The target is nucleoid-associated protein TPE_2722 from Treponema, in a sequence that may be a single domain of it.

Target sequence: MNPFDLMKNAKEIQEKISSLKEDMEHESVEGVSGGGLVKLRLKASLQLESIELDPIAVDNRDVQMLEDLIRAAHNDAVIKLKELIQSKFGPLATGLPL

Starting antibody Fv, with heavy-chain residues prefixed H: and light-chain residues L:, each chain numbered sequentially: VH: QVQLQESGPGLVKPSETLSLTCTVSGGSISERYNHWGWIRQPPGKGLEWIGSINHKEYPSYNPSLKSRVTISVDTSKNQFSLKMNSMTAADTAVYYCARQPYEKIDWPFPYRLGGFDYWGQGTLVTVSS VL: QSALTQPPSVSGAPGQRVAISCTGSSAVSGGRSDIHWYQQLPRTAPKLLIYGNSNRPSGVPDRFSGSQSGTSASLVITGLQPEDEADYFCQSSNIVTGLSVFGTGTKVTVL

Co-folded model of the target and the binder:
């Protein structure tokens, strides 16, 4: 294999990785708890994009319930984000020396 | 008065997909503060919760069945449905649909999930070649 | 999935008191889970008897009562009547996870 073929293949792989990274920058996942009492969207950057609370979840007499629901929704979003990353990068890993 | 009625095939071949529908009457499926559930009971055995779908159309599933179950709602027909893939003889059961409301259990405290207060009559699904 | 454990059967004479236990460490203990109870007569759908640990729906006789303490819940039937002969199930529901679990069931026999 000549050096120019190796460099061309590496450049093609880098371009594919850059395209996947760009696609991921616009991806978000929705974490849900209480069957929709709390919904939040988490970007691949880990920035919280939005949070939606159902009135059932909001009561000053049981603030800990809301805290539990928010924590559960965030944890659900983290699981989904890990799955999204695996689905996008898993096939590429078989062609990479990483 | 809310009424629920299951419909679908009574016989399913092994490895095929079960498809059941629950028709809600005397109330709206899009009414706030309700979950709509599927529960099954093998002959002579206990109850098993399969999953539910809530007023925001978000499903929750029994973790042991999650990989092969889908619950959905059709608000225009006032119905919710169960699909269960890869049926086996162990899935032979009576299948119920039921309503689970949110309740103010100890006022002034916040809402909690109540019990399943309205049930369909159940439909027997047999898995046999 | 772990089921809630109930005794397979209990029995009593008419007028007596029977109690049915429902146990499961994570499913019954406090936090965001509540316990519900159902009566199932032969070849019929279950009927809700108790919701939210101790509340009776309209039309359920006050001889049925529920309680929860620690990792255990209990359904008590006082003044046992012949029509109370049925299967009884507990069920937990969790508002945070949205998950439900049914108990193993108890056959009540009226002697």
């Amino acid at each position: 294999m000549n050096p120019f073929d190796l460099m061309k293949n590496a450049k093609e792989i880098q371009e594919k990785i850059s395209s996947l990274k760009e696609d991921m920058e616009h991806e978000s996942v929705e974490g849900v708890s209480g069957g929709g009492l709390v919904k939040l969207r988490l970007k691949a950057s880990l920035q919280l994009e939005s949070i939606e609370l159902d009135p059932i979840a909001v009561d000053n007499r049981d603030v800990q319930m809301l805290e539990d629901l928010i924590r559960a929704a965030h944890n659900d979003a983290v699981i989904k984000l890990k799955e999204l990353i695996q689905s996008k990068f898993g096939p590429l890993a078989t062609g990479l020396p990483l | 008065q809310v009424q629920l009625q299951e419909s679908g095939p009574g016989l399913v071949k092994p490895s095929e997909t079960l498809s059941l529908t629950c028709t809600v009457s005397g109330g709206s499926i899009s009414e706030r503060y309700n979950h709509w559930g599927w529960i099954r009971q093998p002959p002579g055995k206990g109850l098993e919760w399969i999953g539910s779908i809530n007023h925001k159309e978000y499903p929750s599933y029994n973790p042991s069945l999650k990989s092969r179950v889908t619950i959905s709602v059709d608000t225009s027909k006032n119905q919710f449905s169960l699909k269960m893939n890869s049926m086996t003889a162990a899935d032979t059961a009576v299948y119920y649909c039921a309503r689970q409301p949110y309740e103010k259990i100890d006022w002034p405290f916040p809402y909690r999930l109540g019990g399943f207060d309205y049930w369909g009559q159940g439909t027997l699904v047999t898995v046999s070649s | 999935q772990s089921a809630l454990t109930q005794p397979p059967s209990v029995s009593g004479a008419p007028g007596q008191r029977v109690a049915i236990s429902c146990t499961g460490s994570s499913a019954v203990s406090g936090g965001r889970s509540d316990i519900h109870w159902y009566q199932q007569l032969p070849r019929t759908a279950p009927k809700l008897l108790i919701y939210g640990n101790s509340n009776r729906p309209s039309g359920v006789p006050d001889r049925f009562s529920g309680s929860q303490s620690g990792t255990s819940a209990s359904l008590v039937i006082t003044g046992l009547q012949p029509e109370d002969e049925a299967d009884y199930f507990c069920q937990s529901s969790n508002i945070v996870t949205g998950l439900s679990v049914f108990g193993t069931g108890t056959k009540v026999t009226v002697l």

The structures and the outcomes below are all computed, not measured: they are a structural model's likely but untested predictions.

Suppose the arginine at L:R32, in CDR-L1, is cut back to glycine, giving L:R32G. Does the antibody hold the target as well? It is predicted to bind worse, so the baseline stays as it is. In the baseline, L:R32 forms salt bridges with the target's D62 and D68 and packs against its M65. With glycine, the model no longer settles on a reliable placement. A likely reason is that glycine has no side chain, so both the positive charge facing two acidic residues and the packing on M65 disappear.

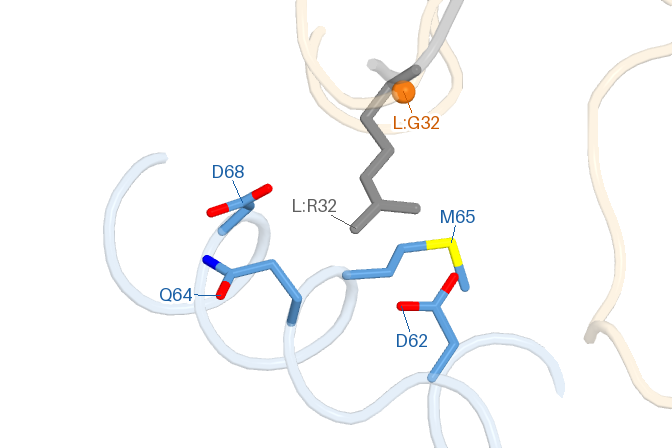
Close-up of L:R32G with target residues D62, Q64, M65 and D68; the old side chain is gray, the new one orange and the target's residues blue. These views use one predicted model apiece and draw its polar contacts as dashes; only those that persist from model to model count as bonds in the text.

L:V96 sits in CDR-L3. What does the substitution L:V96T, which trades a valine for a threonine of similar size, do to binding? Predicted affinity decreases, and valine is kept. L:V96 pairs backbone to backbone with the target's G34, while its side chain packs on D68 and L69 of a target helix. The threonine variant gives no dependable pose, so its own contacts cannot be read. Polarity may be the problem: threonine puts a hydroxyl where valine offers only hydrocarbon to L69.

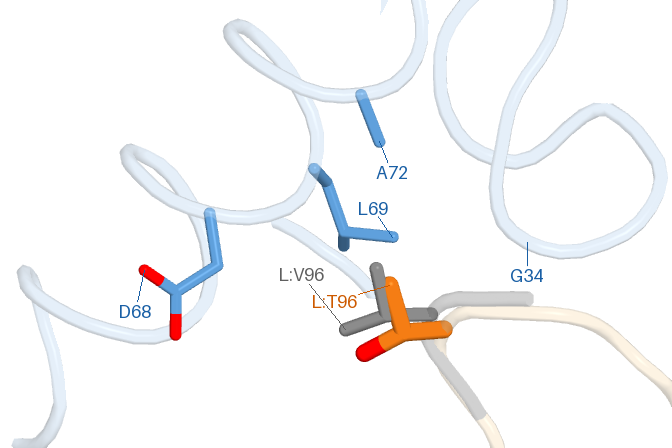
Close-up of L:V96T with target residues G34, D68, L69 and A72.

Next, a proline in CDR-H3 becomes a long, positively charged side chain: H:P110K. Is that a gain or a loss? This variant is predicted to bind better, and it becomes the new baseline. H:P110 packs on the target's D59, D62 and M65. H:K110 packs instead on R61 and D62, giving up the contacts with D59 and M65. The gain plausibly comes from charge, since lysine suits the acidic D62 better than neutral proline does, even with the like-charged R61 nearby.

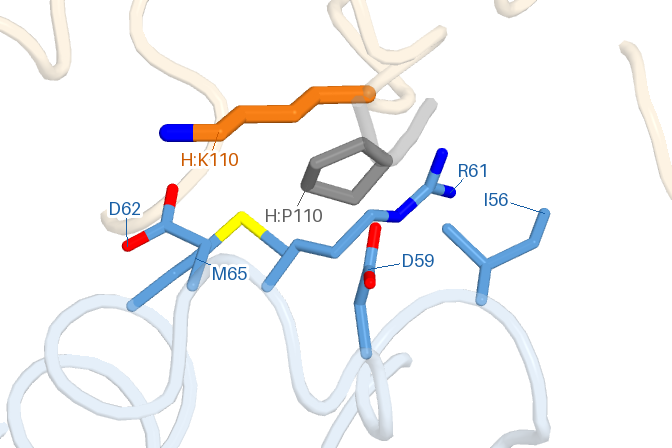
Close-up of H:P110K with target residues I56, D59, R61, D62 and M65.

Two substitutions now arrive together: H:Y102F in CDR-H3, which removes only a hydroxyl, and L:V96G in CDR-L3, which removes a whole side chain. How does the pair fare? The modelled interaction gets much weaker, and neither change is carried forward. In the baseline, H:Y102 packs on the target's L37 and I56, and L:V96 pairs with G34 and packs on D68 and L69. The variant has no trustworthy pose. Losing the valine side chain probably hurts, but the two substitutions are not separated here, so the blame cannot be divided.

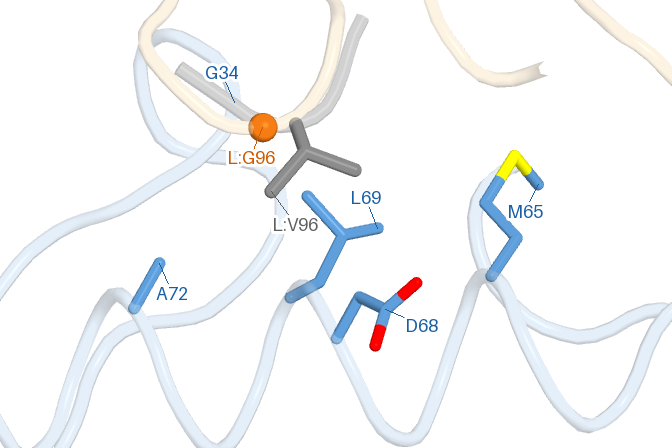
Close-up of L:V96G with target residues G34, M65, D68, L69 and A72.

H:Y58, in CDR-H2, is an aromatic residue with a hydroxyl. Can a branched aliphatic replace it, as in H:Y58I? The model sees practically no difference, so tyrosine remains in the baseline. H:Y58 packs on the target's V32, G35, G36 and K39 and hydrogen-bonds to K39. H:I58 loses that bond and the contact with G35 but still packs on V32, G36 and K39. Elsewhere, H:H35 comes to pack on G35, and H:K110 forms a salt bridge with D62. Isoleucine is bulky and hydrophobic enough, it seems, to keep most of the packing.

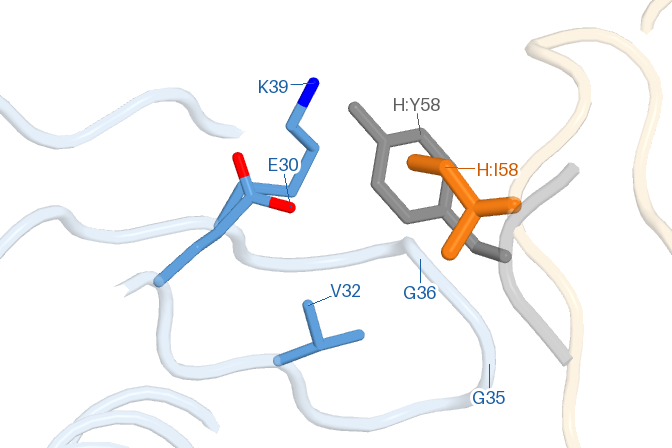
Close-up of H:Y58I with target residues E30, V32, G35, G36 and K39.

Consider another pair: H:Y33L in CDR-H1 and L:V96I in CDR-L3. Does binding shift? Predicted affinity is about level with the baseline, which is left unchanged. The contacts agree. Like the tyrosine before it, H:L33 packs on the target's I56. L:I96 keeps valine's backbone pairing with G34 and its packing on D68 and L69. The one listed loss is the contact between H:Y58 and V32. Both new residues are hydrophobic, which probably explains why these surfaces accept them.

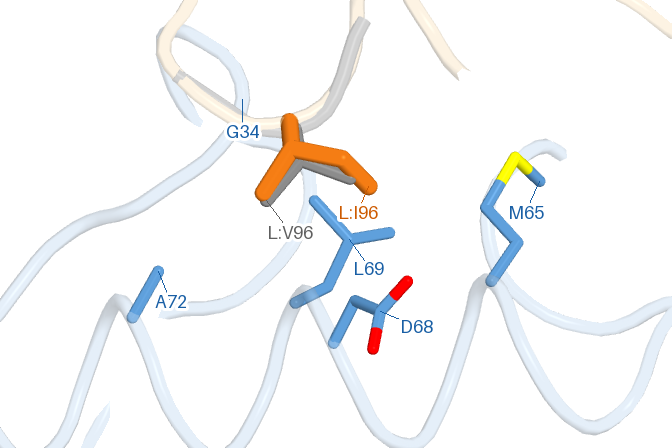
Close-up of L:V96I with target residues G34, M65, D68, L69 and A72.

At L:G98 in CDR-L3 there is no side chain at all. What follows from giving it a long polar one, L:G98Q? The substitution is expected to enhance affinity, and the baseline now carries it. L:G98 has only marginal contact with the target's G34. The side chain of L:Q98 hydrogen-bonds to the backbone of G34 and packs on G34 and G35. Other contacts move too: H:Y33 now hydrogen-bonds to D54 and packs on it, and H:K56 bonds to the backbone of G36 while losing its salt bridge with E52. Glutamine's size and polarity probably suit this glycine-rich loop, whose exposed backbone has few side chains to cover it.

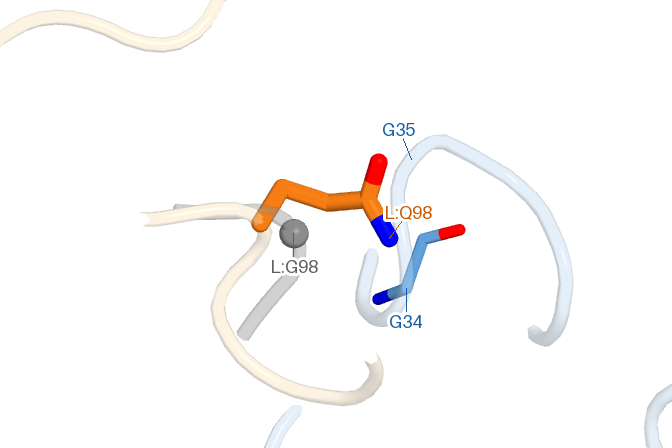
Close-up of L:G98Q with target residues G34 and G35.

What if H:Y102L in CDR-H3 is combined with L:V96F in CDR-L3, so that one position loses an aromatic ring and the other gains one? The variant is far less likely to bind, by the model, and the baseline is retained. There, H:Y102 packs on the target's I56, and L:V96 pairs with G34 and packs on L69. No reliable pose emerges for the double variant. Phenylalanine may be too large for the space valine fills, but H:Y102L could be equally responsible.

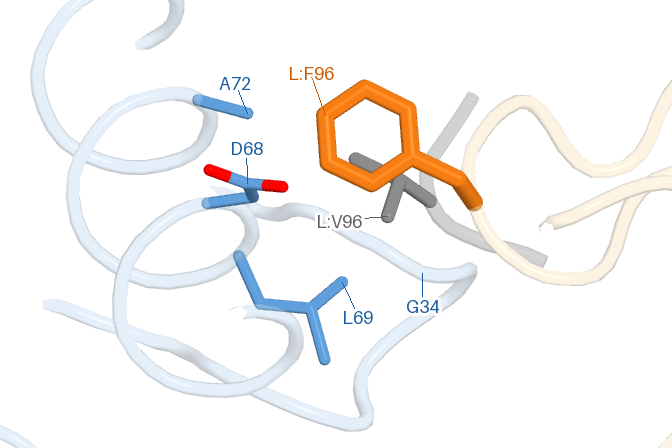
Close-up of L:V96F with target residues G34, D68, L69 and A72.

Now H:Y58L in CDR-H2 is paired with L:R32I in CDR-L1. Are two aliphatic side chains adequate replacements? The pair is predicted to bind worse and is set aside. H:Y58 hydrogen-bonds to the target's E30 and packs on V32, G35, G36 and K39, whereas H:L58 only grazes V32, G35 and G36. L:I32 loses the salt bridges with D62 and D68 and makes slight contact with M65 and D68. H:R112 gains a salt bridge with D62, while H:K56 ends up near the like-charged K39. Lost polar and charged contacts are a reasonable explanation, though the pair does not show which loss matters more.

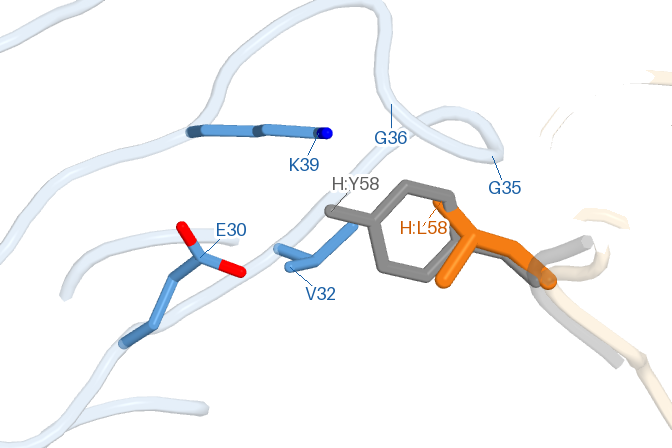
Close-up of H:Y58L with target residues E30, V32, G35, G36 and K39.

The baseline has changed since L:V96T was first tried. How does the same substitution fare now? It is again expected to reduce affinity, and valine stays. This time the pose is clear, and the contacts look healthy: L:T96 keeps the backbone pairing with the target's G34 and the packing on L69, and adds D68. The contacts therefore do not explain the drop. Threonine's polarity beside the hydrophobic L69 remains a plausible cause.

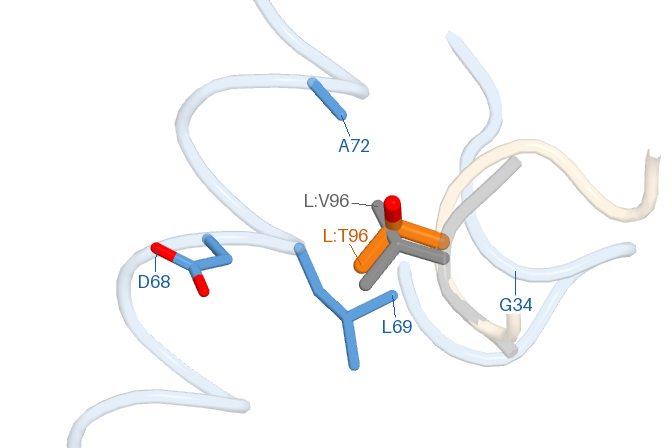
Close-up of L:V96T with target residues G34, D68, L69 and A72.

What does H:Y58L do when it is the only substitution? By itself it is less likely to bind, by the model, so tyrosine is kept. H:L58 loses the hydrogen bond to the target's E30 and is left with faint contact with V32, G35 and G36, and H:K56 again sits near the like-charged K39. Leucine appears to fill this site poorly. H:Y58I, tried on an earlier baseline, kept firmer packing and scarcely changed the prediction, so loss of packing may matter more here than loss of the hydroxyl.

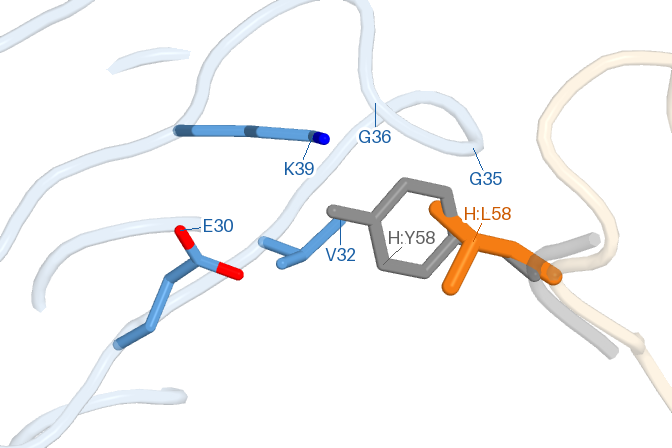
Close-up of H:Y58L with target residues E30, V32, G35, G36 and K39.

Two CDR-H3 substitutions come next: H:D106E, which lengthens an acidic side chain, and H:Y111L, which replaces an aromatic residue with an aliphatic one. Better or worse? The modelled interaction gets stronger, and both enter the baseline. H:D106 has no lasting contact with the target, while H:E106 forms a salt bridge with R61 and a hydrogen bond to it through its own backbone. H:Y111 packs on I56; H:L111 packs on I56, A57 and M65. Around them, H:Y102 trades its packing on I56 for a side-chain hydrogen bond to the backbone of G34, H:K104 reaches I56 and H:F109 reaches D59, while H:P108 leaves R61 and H:K110 leaves D62. Opposite charges at R61 and hydrophobic packing on the helices both look favorable, but the credit belongs to the pair.

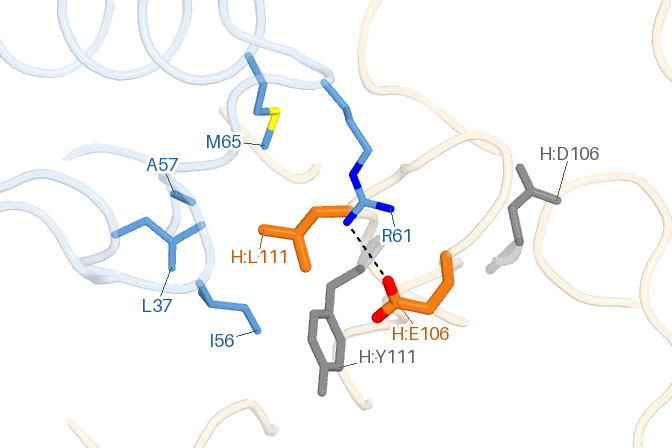
Close-up of H:Y111L and H:D106E, with the old binder laid onto the new pose and target residues L37, I56, A57, R61 and M65.

How well does the antibody tolerate H:N54S in CDR-H2 together with L:I95D in CDR-L3? Predicted affinity decreases, and the baseline is unaltered. H:S54 preserves the side-chain hydrogen bond to the backbone of the target's G35 and also packs on that residue. L:I95 packs on L37 and M65, but L:D95 keeps only M65. H:Y102 also loses its bond to G34, and H:E106 loses both its links to R61. A charged aspartate beside hydrophobic L37 and M65 is the likelier culprit, though the pair leaves this unproven.

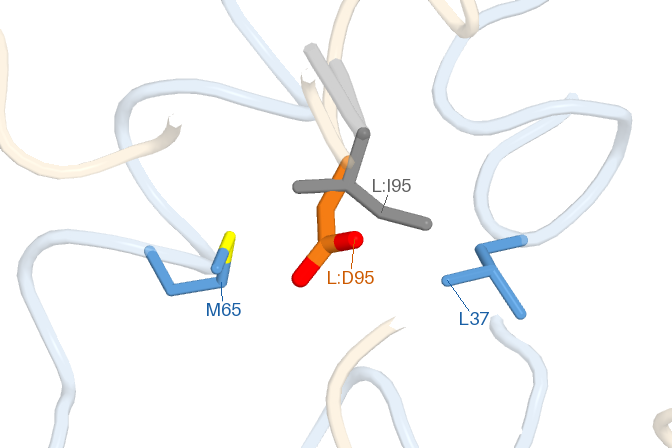
Close-up of L:I95D with target residues L37 and M65.

H:H35N in CDR-H1 and H:F109Y in CDR-H3 are introduced together. Does either small change register? The variant is predicted to bind better, and the baseline takes up both. Residue H:35 has no steady contact with the target before or after. H:109 packs on D59, R61 and D62 as phenylalanine and as tyrosine alike. The listed contacts therefore do not account for the gain. Tyrosine's hydroxyl may suit these charged neighbors, but H:H35N could contribute in ways the contacts do not show.

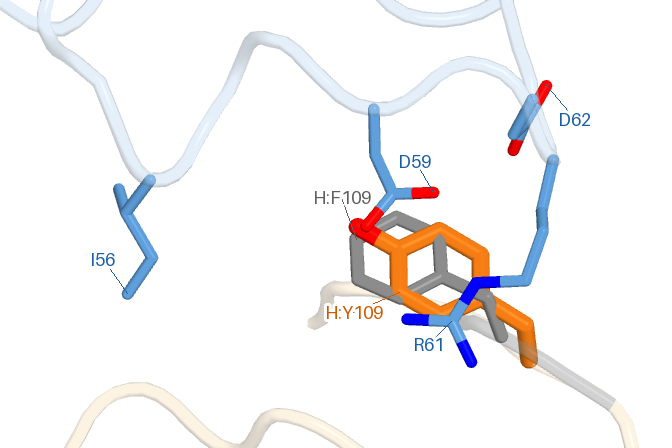
Close-up of H:F109Y with target residues I56, D59, R61 and D62.

Can L:R32 give up its charge but stay polar, as L:R32N, while H:N34I is made in CDR-H1? The prediction is essentially flat, and neither substitution is adopted. L:N32 loses the salt bridges with the target's D62 and D68 and the packing on M65, but hydrogen-bonds to D68. H:R112 gains a salt bridge with D62, and L:V96 packs on D68. H:34 touches nothing on the target in either form. Asparagine's polarity, with H:R112 supplying positive charge, may offset the loss of arginine.

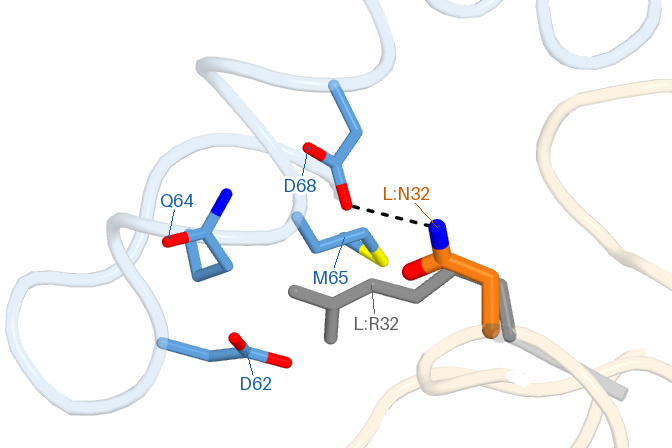
Close-up of L:R32N with target residues D62, Q64, M65 and D68.

What if L:R32N is paired instead with L:D34S, also in CDR-L1? Predicted affinity barely moves, and the baseline stands. L:N32 hydrogen-bonds to the target's D68 and packs on it, H:R112 bridges to D62, and L:V96 reaches D68. Against that, H:E106 loses its salt bridge with R61, and H:Y109 loses D59 and D62. L:34 has no steady contact either way. New polar contacts near D62 and D68 may balance those losses.

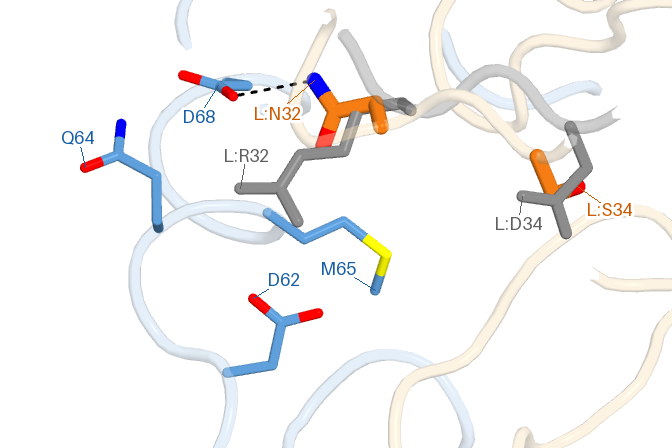
Close-up of L:R32N and L:D34S with target residues D62, Q64, M65 and D68.

And if L:R32N is joined by H:K104R in CDR-H3, which swaps one positive side chain for another? No meaningful change is predicted, so both original residues remain. H:K104 lies near the like-charged R61 of the target; H:R104 makes only light contact with I56 and D59. L:N32 bonds to D68, H:R112 bridges to D62 and L:V96 packs on D68, while H:E106 loses R61, H:Y109 loses D59 and L:I95 loses M65. Since H:K104R preserves the charge, a small effect is unsurprising.

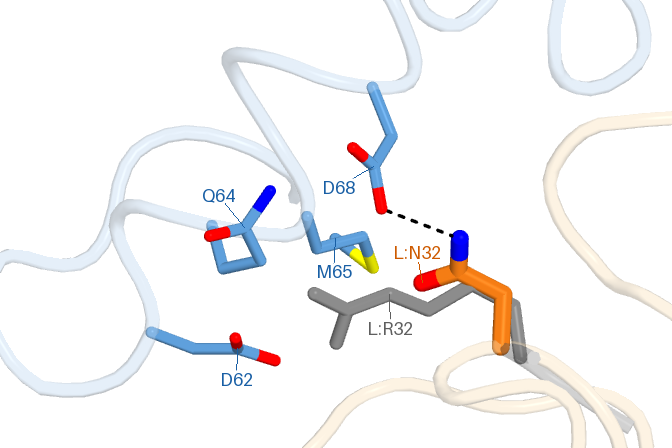
Close-up of L:R32N with target residues D62, Q64, M65 and D68.

Finally, what does H:N34I do without a partner? It is predicted to bind about as well as the baseline, which keeps asparagine. Neither residue has a steady contact with the target, which probably explains the flat result. It also suggests that L:R32N, tried alongside H:N34I on this same baseline, is close to neutral too.

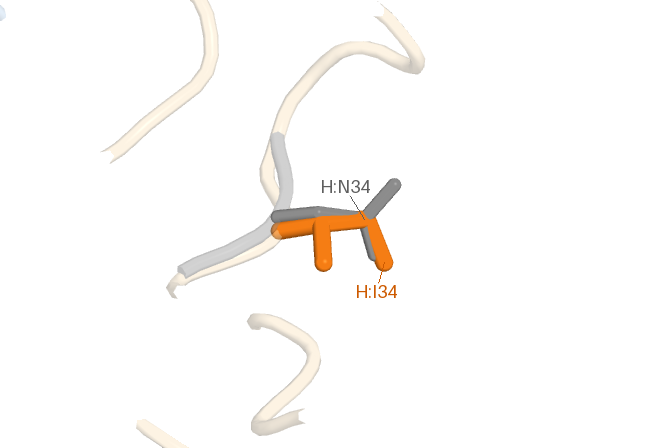
Close-up of H:N34I, with no target residue close enough to be drawn.

The best design is therefore the baseline carrying H:H35N, H:D106E, H:F109Y, H:P110K, H:Y111L and L:G98Q. It is predicted to bind far better than the starting antibody.

Final sequence: VH: QVQLQESGPGLVKPSETLSLTCTVSGGSISERYNNWGWIRQPPGKGLEWIGSINHKEYPSYNPSLKSRVTISVDTSKNQFSLKMNSMTAADTAVYYCARQPYEKIEWPYKLRLGGFDYWGQGTLVTVSS VL: QSALTQPPSVSGAPGQRVAISCTGSSAVSGGRSDIHWYQQLPRTAPKLLIYGNSNRPSGVPDRFSGSQSGTSASLVITGLQPEDEADYFCQSSNIVTQLSVFGTGTKVTVL

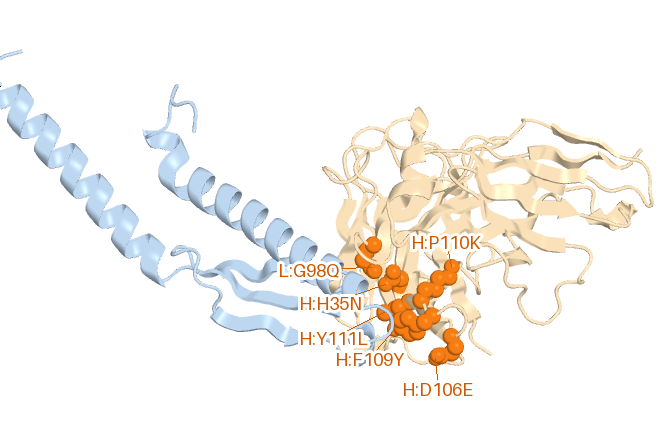
The whole final complex, with the target pale blue, the binder pale orange and the side chains that differ from the start shown as orange spheres.

What do the predictions favor against this target? On its glycine loop, G34 to G36, they favor polar side chains that reach the backbone. L:Q98 is the clearest case, because it was tested alone. H:Y58, beside that loop, does best as a side chain with real packing: tyrosine and isoleucine score alike, while leucine is worse.

On the helical face around M65 and L69, L:96 wants a compact, purely hydrophobic residue. Valine serves, isoleucine is tolerated, and threonine is worse on two baselines. Glycine and phenylalanine appear only in much weaker pairs, each with a change at H:Y102, so keeping that tyrosine is prudent but not proven necessary. L:I95 is best left hydrophobic, with similar doubt about its aspartate variant. Leucine at H:111 is favored together with glutamate at H:106.

Charge should complement the target's. Near D62 and D68, lysine at H:110 helps, and L:32 can be arginine or asparagine but not glycine; isoleucine there was tested only alongside the harmful H:Y58L. Near R61, an acidic H:106 looks useful. Tyrosine at H:109 belongs to a favorable pair whose benefit the contacts leave unexplained. The changes to avoid are those that strip away a contacting side chain, or put polarity or charge against the hydrophobic patch.